Q: Which surface of the target, a eukaryotic prolyl endopeptidase, does this minibinder cover?
Target: MLALPTLRGGGEYGKAWHQAGTFGNKQNVFDDFQGAAEYLIKEGYTNSSKIAIHGGSNGGLLVAACANQRPDLFRAAVGAVGVMDMLRFHKFTVGHGWCTDYGNPDEKDAFEYISKYSPLHNVPSFEAKSVGIENDHGGFPALLLTTGDHDDRVVPLHSLKLIAEVQHKLGSHPSQKNPLLIRIETKAGHGAGKPTSKVLAEAADVYAYIGWALGATFV
Starting binder: MTRKEFIQKVEELIEELIEEFGLSPDDGFLIAIKYDDNGNQKIIVAGMSENSPSLEEFIEFIKKQLAS

This is the structural model for those sequences.
């Protein structure tokens, strides 16, 4: 078993460490996540066709931003109930409360740094020759977004907008070989209050998708 | 391994990370496959949160775990 001690902004190193990964420094979190993948590849432990990334909520933002910035590093990306429209997150349900973590997108300084990583607004393009989109394992990573249709904490619009944008920009291009998918759980919210059977079924679907994408050997 | 065994092993590794390092199920996780010198499949799971140690400490941890 291996565990990553990799993020600036981690609470175990005190408040200054946490602040290094918030507001205008959120990119440091993405850089460290990408750096972990790069280290594993560089040292020969694995390769980019055998790496998947997965996260929910704020971790879904992490996954989507990293897949956008470095599609060459990852074979698969699974974003569960992720915050994907970072220019408007504060306008949905309880999202206004997250401005203390991300900054307020209506303010010029915050808008400038958020716009550089907002998943919805930074989907790569083959036509623009975006960094890493031309690669040898199928273009943008095999994508699975998950959401619940009654999620009133991270509204489904985050995932619905992102999958539409990704499919529009990438889905018909001959170099895009990996699937671009969304899983929508009906009559389900953010996570708390889901029936156990739905939680287990989602987890099975997510890890089966990852196993397929990474070419895990099953006997 | 079977598909069920793969899923169970990944879940097991993620839960160990959550308990040992104070991660959340909603944090970011990296899941990778490595083949050893005999061609056997190994699963690597790594997690990231605000409570995780630095990238440098992660690198030292990996060196220790995979060097043995």
């Amino acid at each position: 078993m291996l565990a990553l001690p990799t993020l600036r902004g981690g609470g175990e190193y005190g408040k200054a460490w946490h602040q290094a990964g918030t507001f205008g420094n959120k990119q440091n979190v993405f850089d460290d996540f990408q750096g972990a993948a790069e280290y594993l590849i560089k040292e020969g432990y694995t390769n980019s066709s055998k790496i998947a990334i997965h996260g929910g909520s704020n971790g879904g933002l992490l996954v989507a931003a990293c897949a956008n910035q470095r599609p060459d590093l990852f074979r698969a990306a699974v974003g569960a109930v992720g915050v994907m429209d970072m220019l408007r997150f504060h306008k949905f349900t309880v999202g206004h409360g997250w401005c203390t973590d991300y900054g307020n997108p209506d303010e010029k300084d915050a808008f400038e740094y958020i716009s550089k990583y907002s998943p919805l607004h930074n989907v790569p393009s083959f036509e623009a020759k975006s960094v890493g989109i031309e690669n040898d394992h199928g273009g943008f990573p095999a994508l699975l977004l998950t959401t619940g249709d009654h999620d009133d904490r991270v509204v489904p619009l985050h995932s619905l907008k992102l999958i539409a944008e990704v499919q529009h920009k990438l889905g018909s291009h001959p170099s895009q070989k990996n699937p671009l998918l969304i899983r929508i759980e009906t009559k389900a919210g953010h996570g708390a209050g889901k029936p156990t059977s739905k939680v287990l079924a989602e987890a099975a679907d997510v890890y089966a998708y990852i196993g397929w994408a990474l070419g895990a050997t099953f006997v | 391994m079977t598909r069920k065994e793969f899923i169970q092993k990944v879940e097991e590794l993620i839960e160990e990370l959550i308990e040992e390092f104070g991660l959340s199920p909603d944090d970011g996780f990296l899941i990778a496959i490595k083949y050893d010198d005999n061609g056997n499949q190994k699963i690597i799971v790594a997690g990231m949160s605000e409570n995780s140690p630095s990238l440098e400490e992660f690198i030292e941890f990996i060196k220790k775990q995979l060097a043995s």

A: It covers a largely nonpolar surface where a target strand, Ile51 to Gly56, lies between helices bearing Phe33 and Tyr207. The binder's first strand pairs with that strand, flanked by its own two helices. All structures and binding effects here are computed estimates, untested by experiment.

Q: Take the starting binder as the template, the best design so far. Its Phe29 makes a backbone hydrogen bond with target His54, and Leu66 contacts target Tyr45. What is the net effect of F29Y+L66F?

A: None is predicted. Tyr29 keeps the bond, which needs no particular side chain, and Phe66 reaches target Leu2 as well as Tyr45.

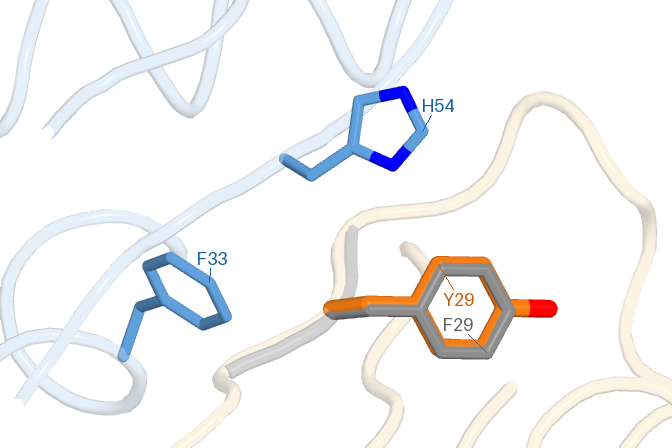
F29Y beside target Phe33 and His54, with the old side chain gray, the new one orange and target residues blue. Only one of the repeated predictions is pictured each time, with dashes for its possible hydrogen bonds; the discussion ignores those that don't recur across predictions.

Q: Binder Gln41 hydrogen-bonds to target Thr217's backbone, Ala46 grazes target Leu2, and Leu55 meets target Gly35 and Ala36. Is Q41P+A46V+L55I a gain-of-binding mutant?

A: No, it is modelled as neutral. Pro41 loses the bond, Val46 skims target Leu40, and Ile55 retains Ala36. The glutamine's bond seems dispensable.

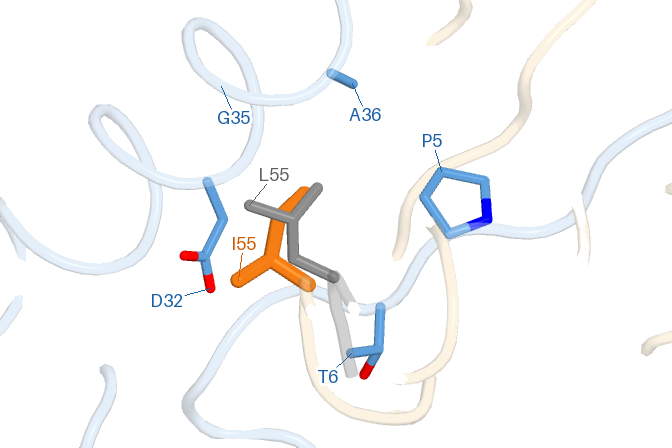
L55I near target Asp32, Gly35 and Ala36.

Q: Binder Phe29 pairs with target His54, while Ala46 and Glu57 brush target Leu2 and Tyr13. What is expected of F29P+A46V+E57G?

A: Binding is likely much impaired, and no reliable pose emerges. A46V was tolerated before, so suspicion falls on proline, which lacks the amide hydrogen for strand pairing, or on glycine loosening the second helix.

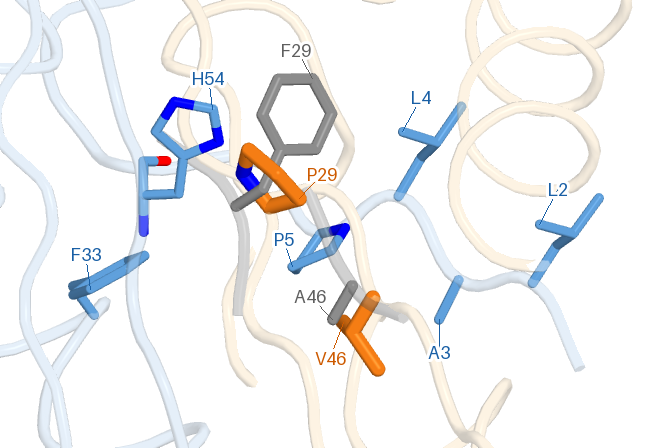
F29P and A46V, with target Leu2, Phe33 and His54.

Q: Binder Ile33 bonds through its backbone to target Thr46 and Lys50 and touches Leu214 and Ala216. Met48 contacts target Thr6, Leu7, Asp32 and Phe33; Leu55, target Gly35 and Ala36. Which way does I33E+M48W+L55F shift affinity?

A: Downward, by prediction. Glu33 keeps the bonds but trades Ala216 for Lys50, Trp48 retains only Asp32 and Phe33, and Phe55 merely grazes target Thr6. Charge beside a nonpolar patch may cost something, as may the lost packing.

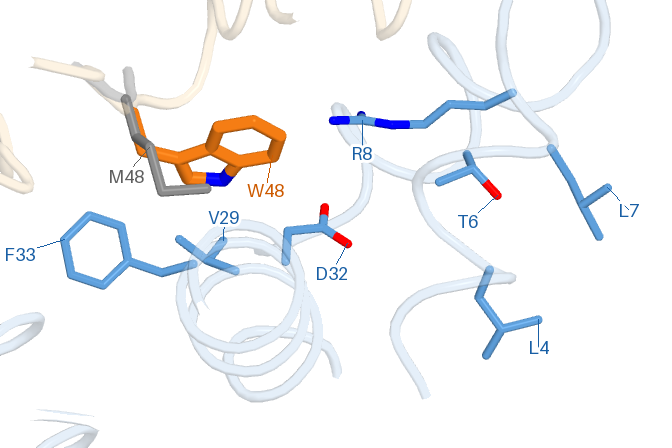
M48W near target Leu7, Asp32 and Phe33.

Q: Binder Glu11 rests against target Tyr207, and Gln41 bonds to target Thr217. Is my colleague right that E11K+Q41I binds more poorly?

A: No, it is predicted to bind more strongly and becomes the template. Lys11 stays against Tyr207, Ile41 meets target Ala216, and binder Lys34 and Tyr35 gain hydrogen bonds to the backbone of target Gly44 and Gly215. Added nonpolar contact may help, though neither replacement is isolated.

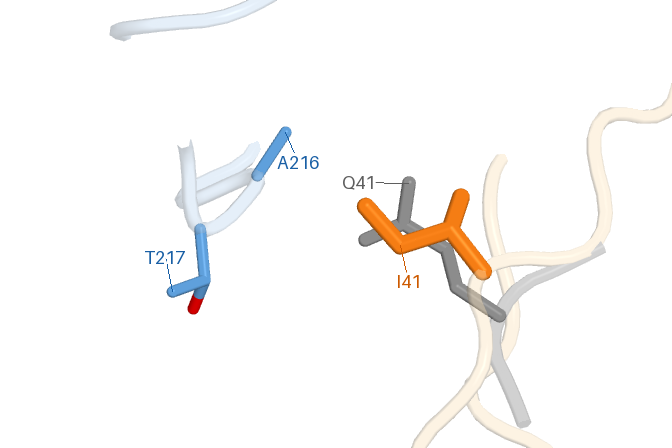
Q41I beside target Ala216 and Thr217.

Q: Binder Arg3 contacts target Phe218, Leu30 touches target Phe33, Ala37 and Ile51, and Glu57 now hydrogen-bonds to target Tyr13. Does R3E+L30I+E57R favour binding?

A: It does in the model, and all three carry forward. Glu3 keeps Phe218, Ile30 exchanges Ile51 for target Ala36, and Arg57 just brushes target Leu7. Isoleucine suits strands and may fit this nonpolar helix face better, but the charge reversals could also contribute.

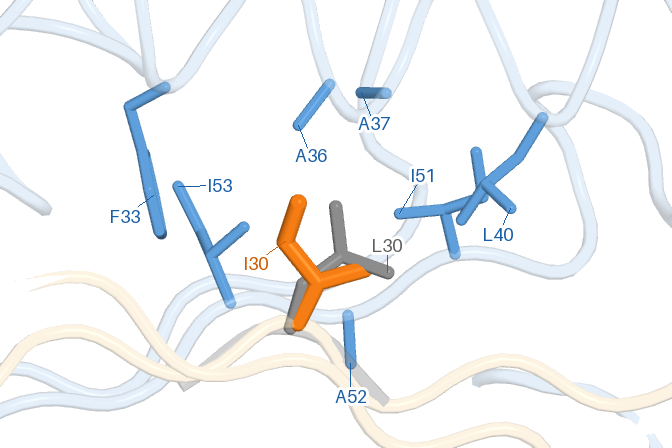
L30I among target Phe33, Ala36, Ala37 and Ile51.

Q: Binder Asp26 contacts target Gly56, Ser57 and Gly59; Gly28 skims target Phe33, His54 and Leu62; Met48 meets target Asp32 and Phe33. What is the net effect of D26F+G28P+M48S?

A: No net change is computed. Phe26 reaches target Val81 and His190, and Pro28 settles against Phe33 and Leu62. However, Ser48 hardly makes contact and binder Glu50 loses a salt bridge to target Lys26, so gains and losses may cancel.

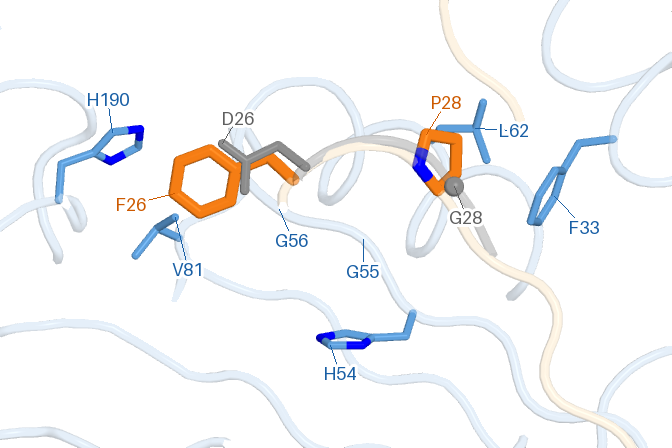
D26F and G28P, with target Phe33, Leu62, Val81 and His190.

Q: Binder Met1 makes a backbone bond with target Val219, and Lys63 touches target Tyr39. Does M1G+K63W gain binding?

A: No, predicted binding is neutral. Neither new residue holds a contact, and the pose shifts, bringing binder Phe6 against target Ile210 and Ala216, perhaps in compensation.

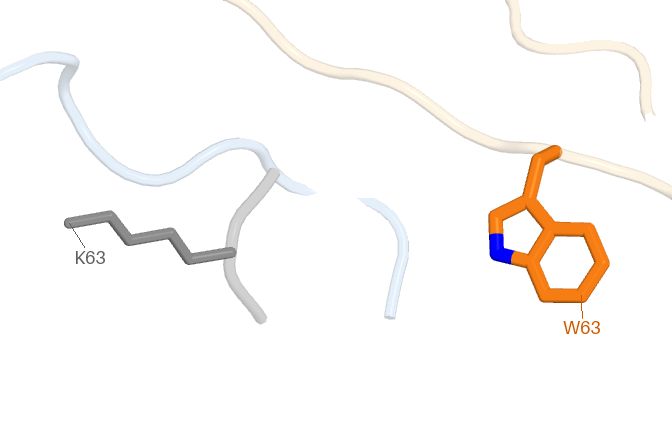
K63W, with the old binder overlaid on the new pose and no target residue close enough to draw.

Q: Binder Gly28 lies loosely by target Phe33, His54 and Leu62, and Phe61 contacts target Leu4. What is expected of G28A+F61R?

A: Binding is likely comparable. Ala28 fits against Phe33 and Leu62, while Arg61 has no lasting contact. As with proline, filling the space at 28 brings no evident benefit.

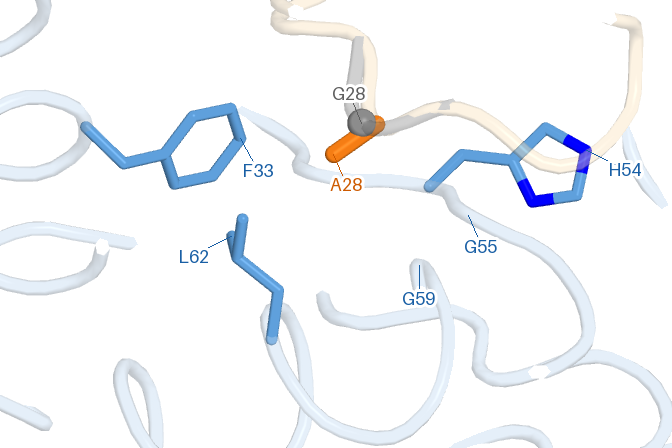
G28A near target Phe33 and Leu62.

Q: Binder Ile7 meets target Ala204, Tyr207 and Ala208; Val45 grazes target Leu2 and Ala3; Phe61 touches target Leu4. Which way does I7V+V45T+F61L move affinity?

A: Neither way, the model suggests. Val7 keeps all its partners, Thr45 still skims Leu2, and Leu61 meets Ala3. A smaller branched side chain apparently suffices at 7.

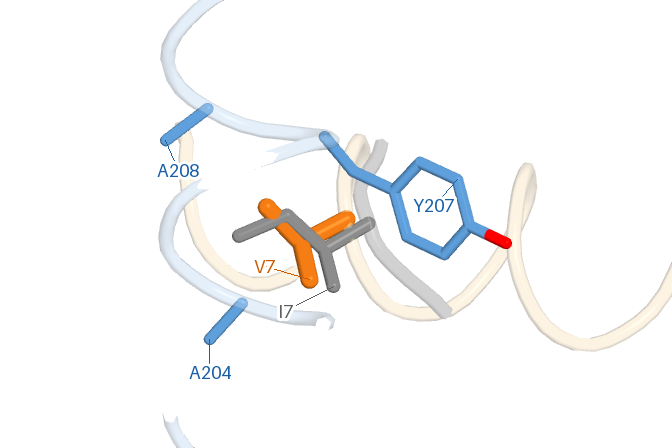
I7V against target Ala204, Tyr207 and Ala208.

Q: Binder Phe21 brushes target Pro5 and Leu7, Phe29 pairs with target His54, and Phe61 contacts target Leu4. My colleague expects F21M+F29L+F61I to bind more poorly. Is that so?

A: Yes, the prediction agrees. Leu29 keeps the bond and now leans on His54, while Met21 and Ile61 only graze the target around Leu7. These contacts hardly explain the loss; removing three aromatic rings might weaken the binder's own core.

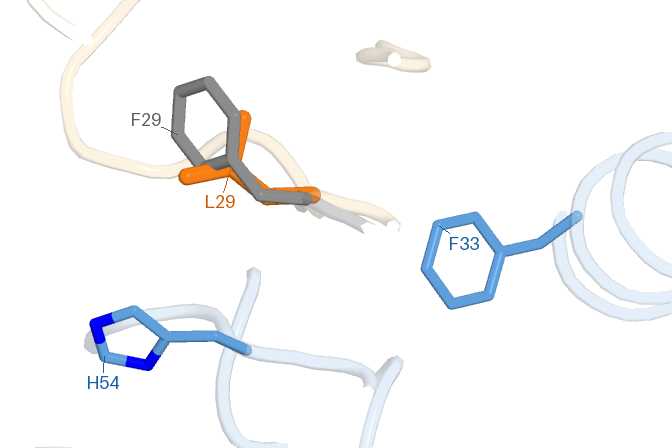
F29L beside target Phe33 and His54.

Q: Binder Ile30 contacts target Phe33, Ala36 and Ala37. Ile33 bonds to target Thr46 and Lys50 and touches Leu214 and Ala216, while Pro53 meets target Leu7 and Arg8. Does I30Y+I33W+P53N favour binding or disfavour it?

A: It is predicted to disfavour it. Both rings add contacts, including hydrogen bonds to the backbone of target Phe33 and Leu214, but the Thr46 bond disappears and Asn53 loses touch. Bulk may disturb the strand's seating.

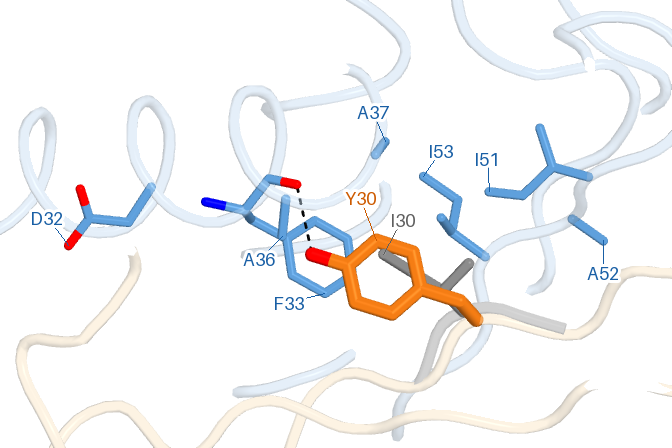
I30Y among target Phe33, Ala37, Ile51 and Ile53.

Q: Binder Phe21 skims target Pro5 and Leu7, and Ile30 sits against target Phe33, Ala36 and Ala37. What is the net effect of F21Y+I30R?

A: A large predicted loss, with no trustworthy pose. Arginine would put a long, charged chain in a nonpolar site, probably the main cause, although Tyr21 may contribute.

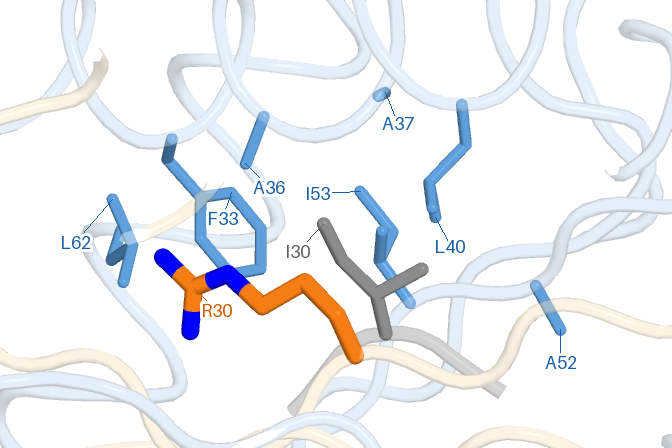
I30R overlaid on the template's pose, near target Phe33, Ala36 and Ala37.

Q: Binder Leu55 touches target Asp32, Gly35 and Ala36; Phe58, target Ala36; and Phe61, target Leu4. Is L55F+F58Y+F61Y a gain-of-binding mutant?

A: No, it is computed to be neutral. The pose shifts, with Phe55 meeting target Tyr39, Tyr58 target Ala3 and Leu4, and Tyr61 target Met1. This helix seems able to change partners cheaply.

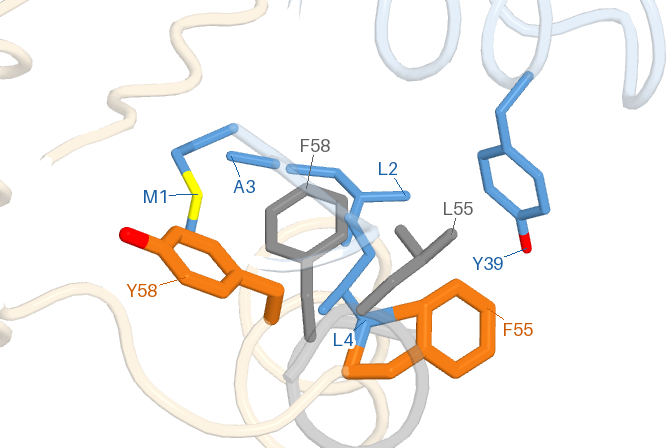
F58Y and L55F near target Ala3, Leu4 and Tyr39, with the old binder overlaid on the new pose.

Q: Binder Tyr35 hydrogen-bonds to the backbone of target Gly215 and Thr217, and Leu55 contacts target Asp32, Gly35 and Ala36. What is expected of Y35W+L55F?

A: Binding is likely comparable. Trp35 loses those bonds and Phe55 again finds target Tyr39. With L55F now in two neutral mutants, the earlier I33E+M48W+L55F loss more likely stems from position 33 or 48.

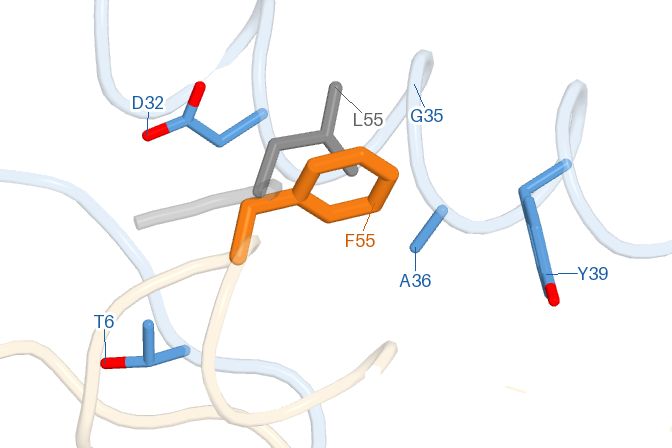
L55F near target Gly35, Ala36 and Tyr39.

Q: Binder Ser49 has no stable contact, Arg57 brushes target Leu7, and Ile59 rests on target Tyr39. Which way does S49G+R57K+I59T shift affinity?

A: Upward, by prediction, making it the template. Gly49 and Lys57 hold no contact, but Thr59 hydrogen-bonds to Tyr39. The pose shifts, bringing binder Leu55 and Phe58 against that ring too. This cluster may explain the gain, though glycine could help the loop adjust.

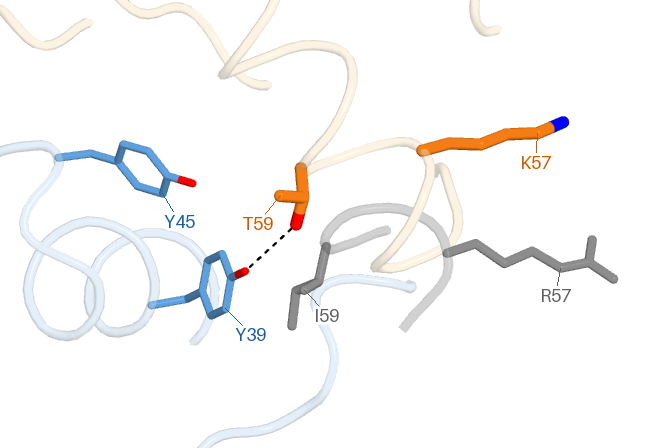
I59T and R57K with target Tyr39 and Tyr45, the old binder overlaid on the new pose.

Q: Which design is best overall?

A: That one, with a confidently modelled interface and predicted binding far better than the start. It carries R3E+E11K+L30I+Q41I+S49G+E57K+I59T.
Final binder: MTEKEFIQKVKELIEELIEEFGLSPDDGFIIAIKYDDNGNIKIIVAGMGENSPSLEKFTEFIKKQLAS

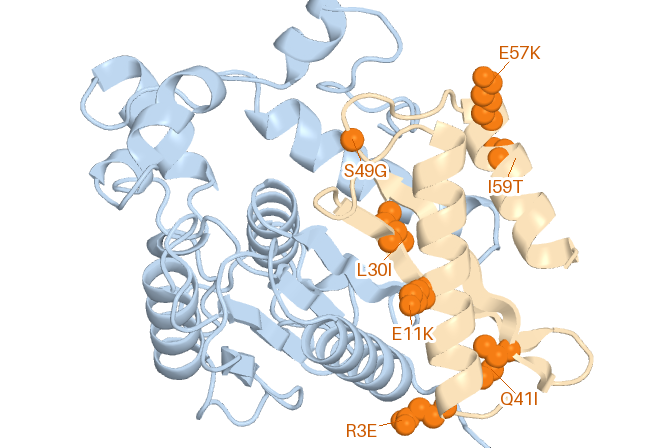
The final complex, target pale blue and binder pale orange, with side chains that differ from the start as orange spheres.

Q: What does this target want from a binder?

A: The predictions favour an intact binder strand at 29 to 33, paired with target Lys50 to His54, with aliphatic side chains at 30 and 33. Nonpolar binder residues 6, 7, 10 and 14 cover the target's Tyr207 helix, and Ile41 meets target Ala216. Opposite, hydrophobic binder residues 55, 58, 62 and 66 cover target Tyr39, Leu40 and Tyr45, with a small hydrogen-bonding side chain at 59.

They argue against proline at 29, charge or large rings at 30 and 33, and removing several aromatics together. Since replacements always came in groups, these preferences remain inferences.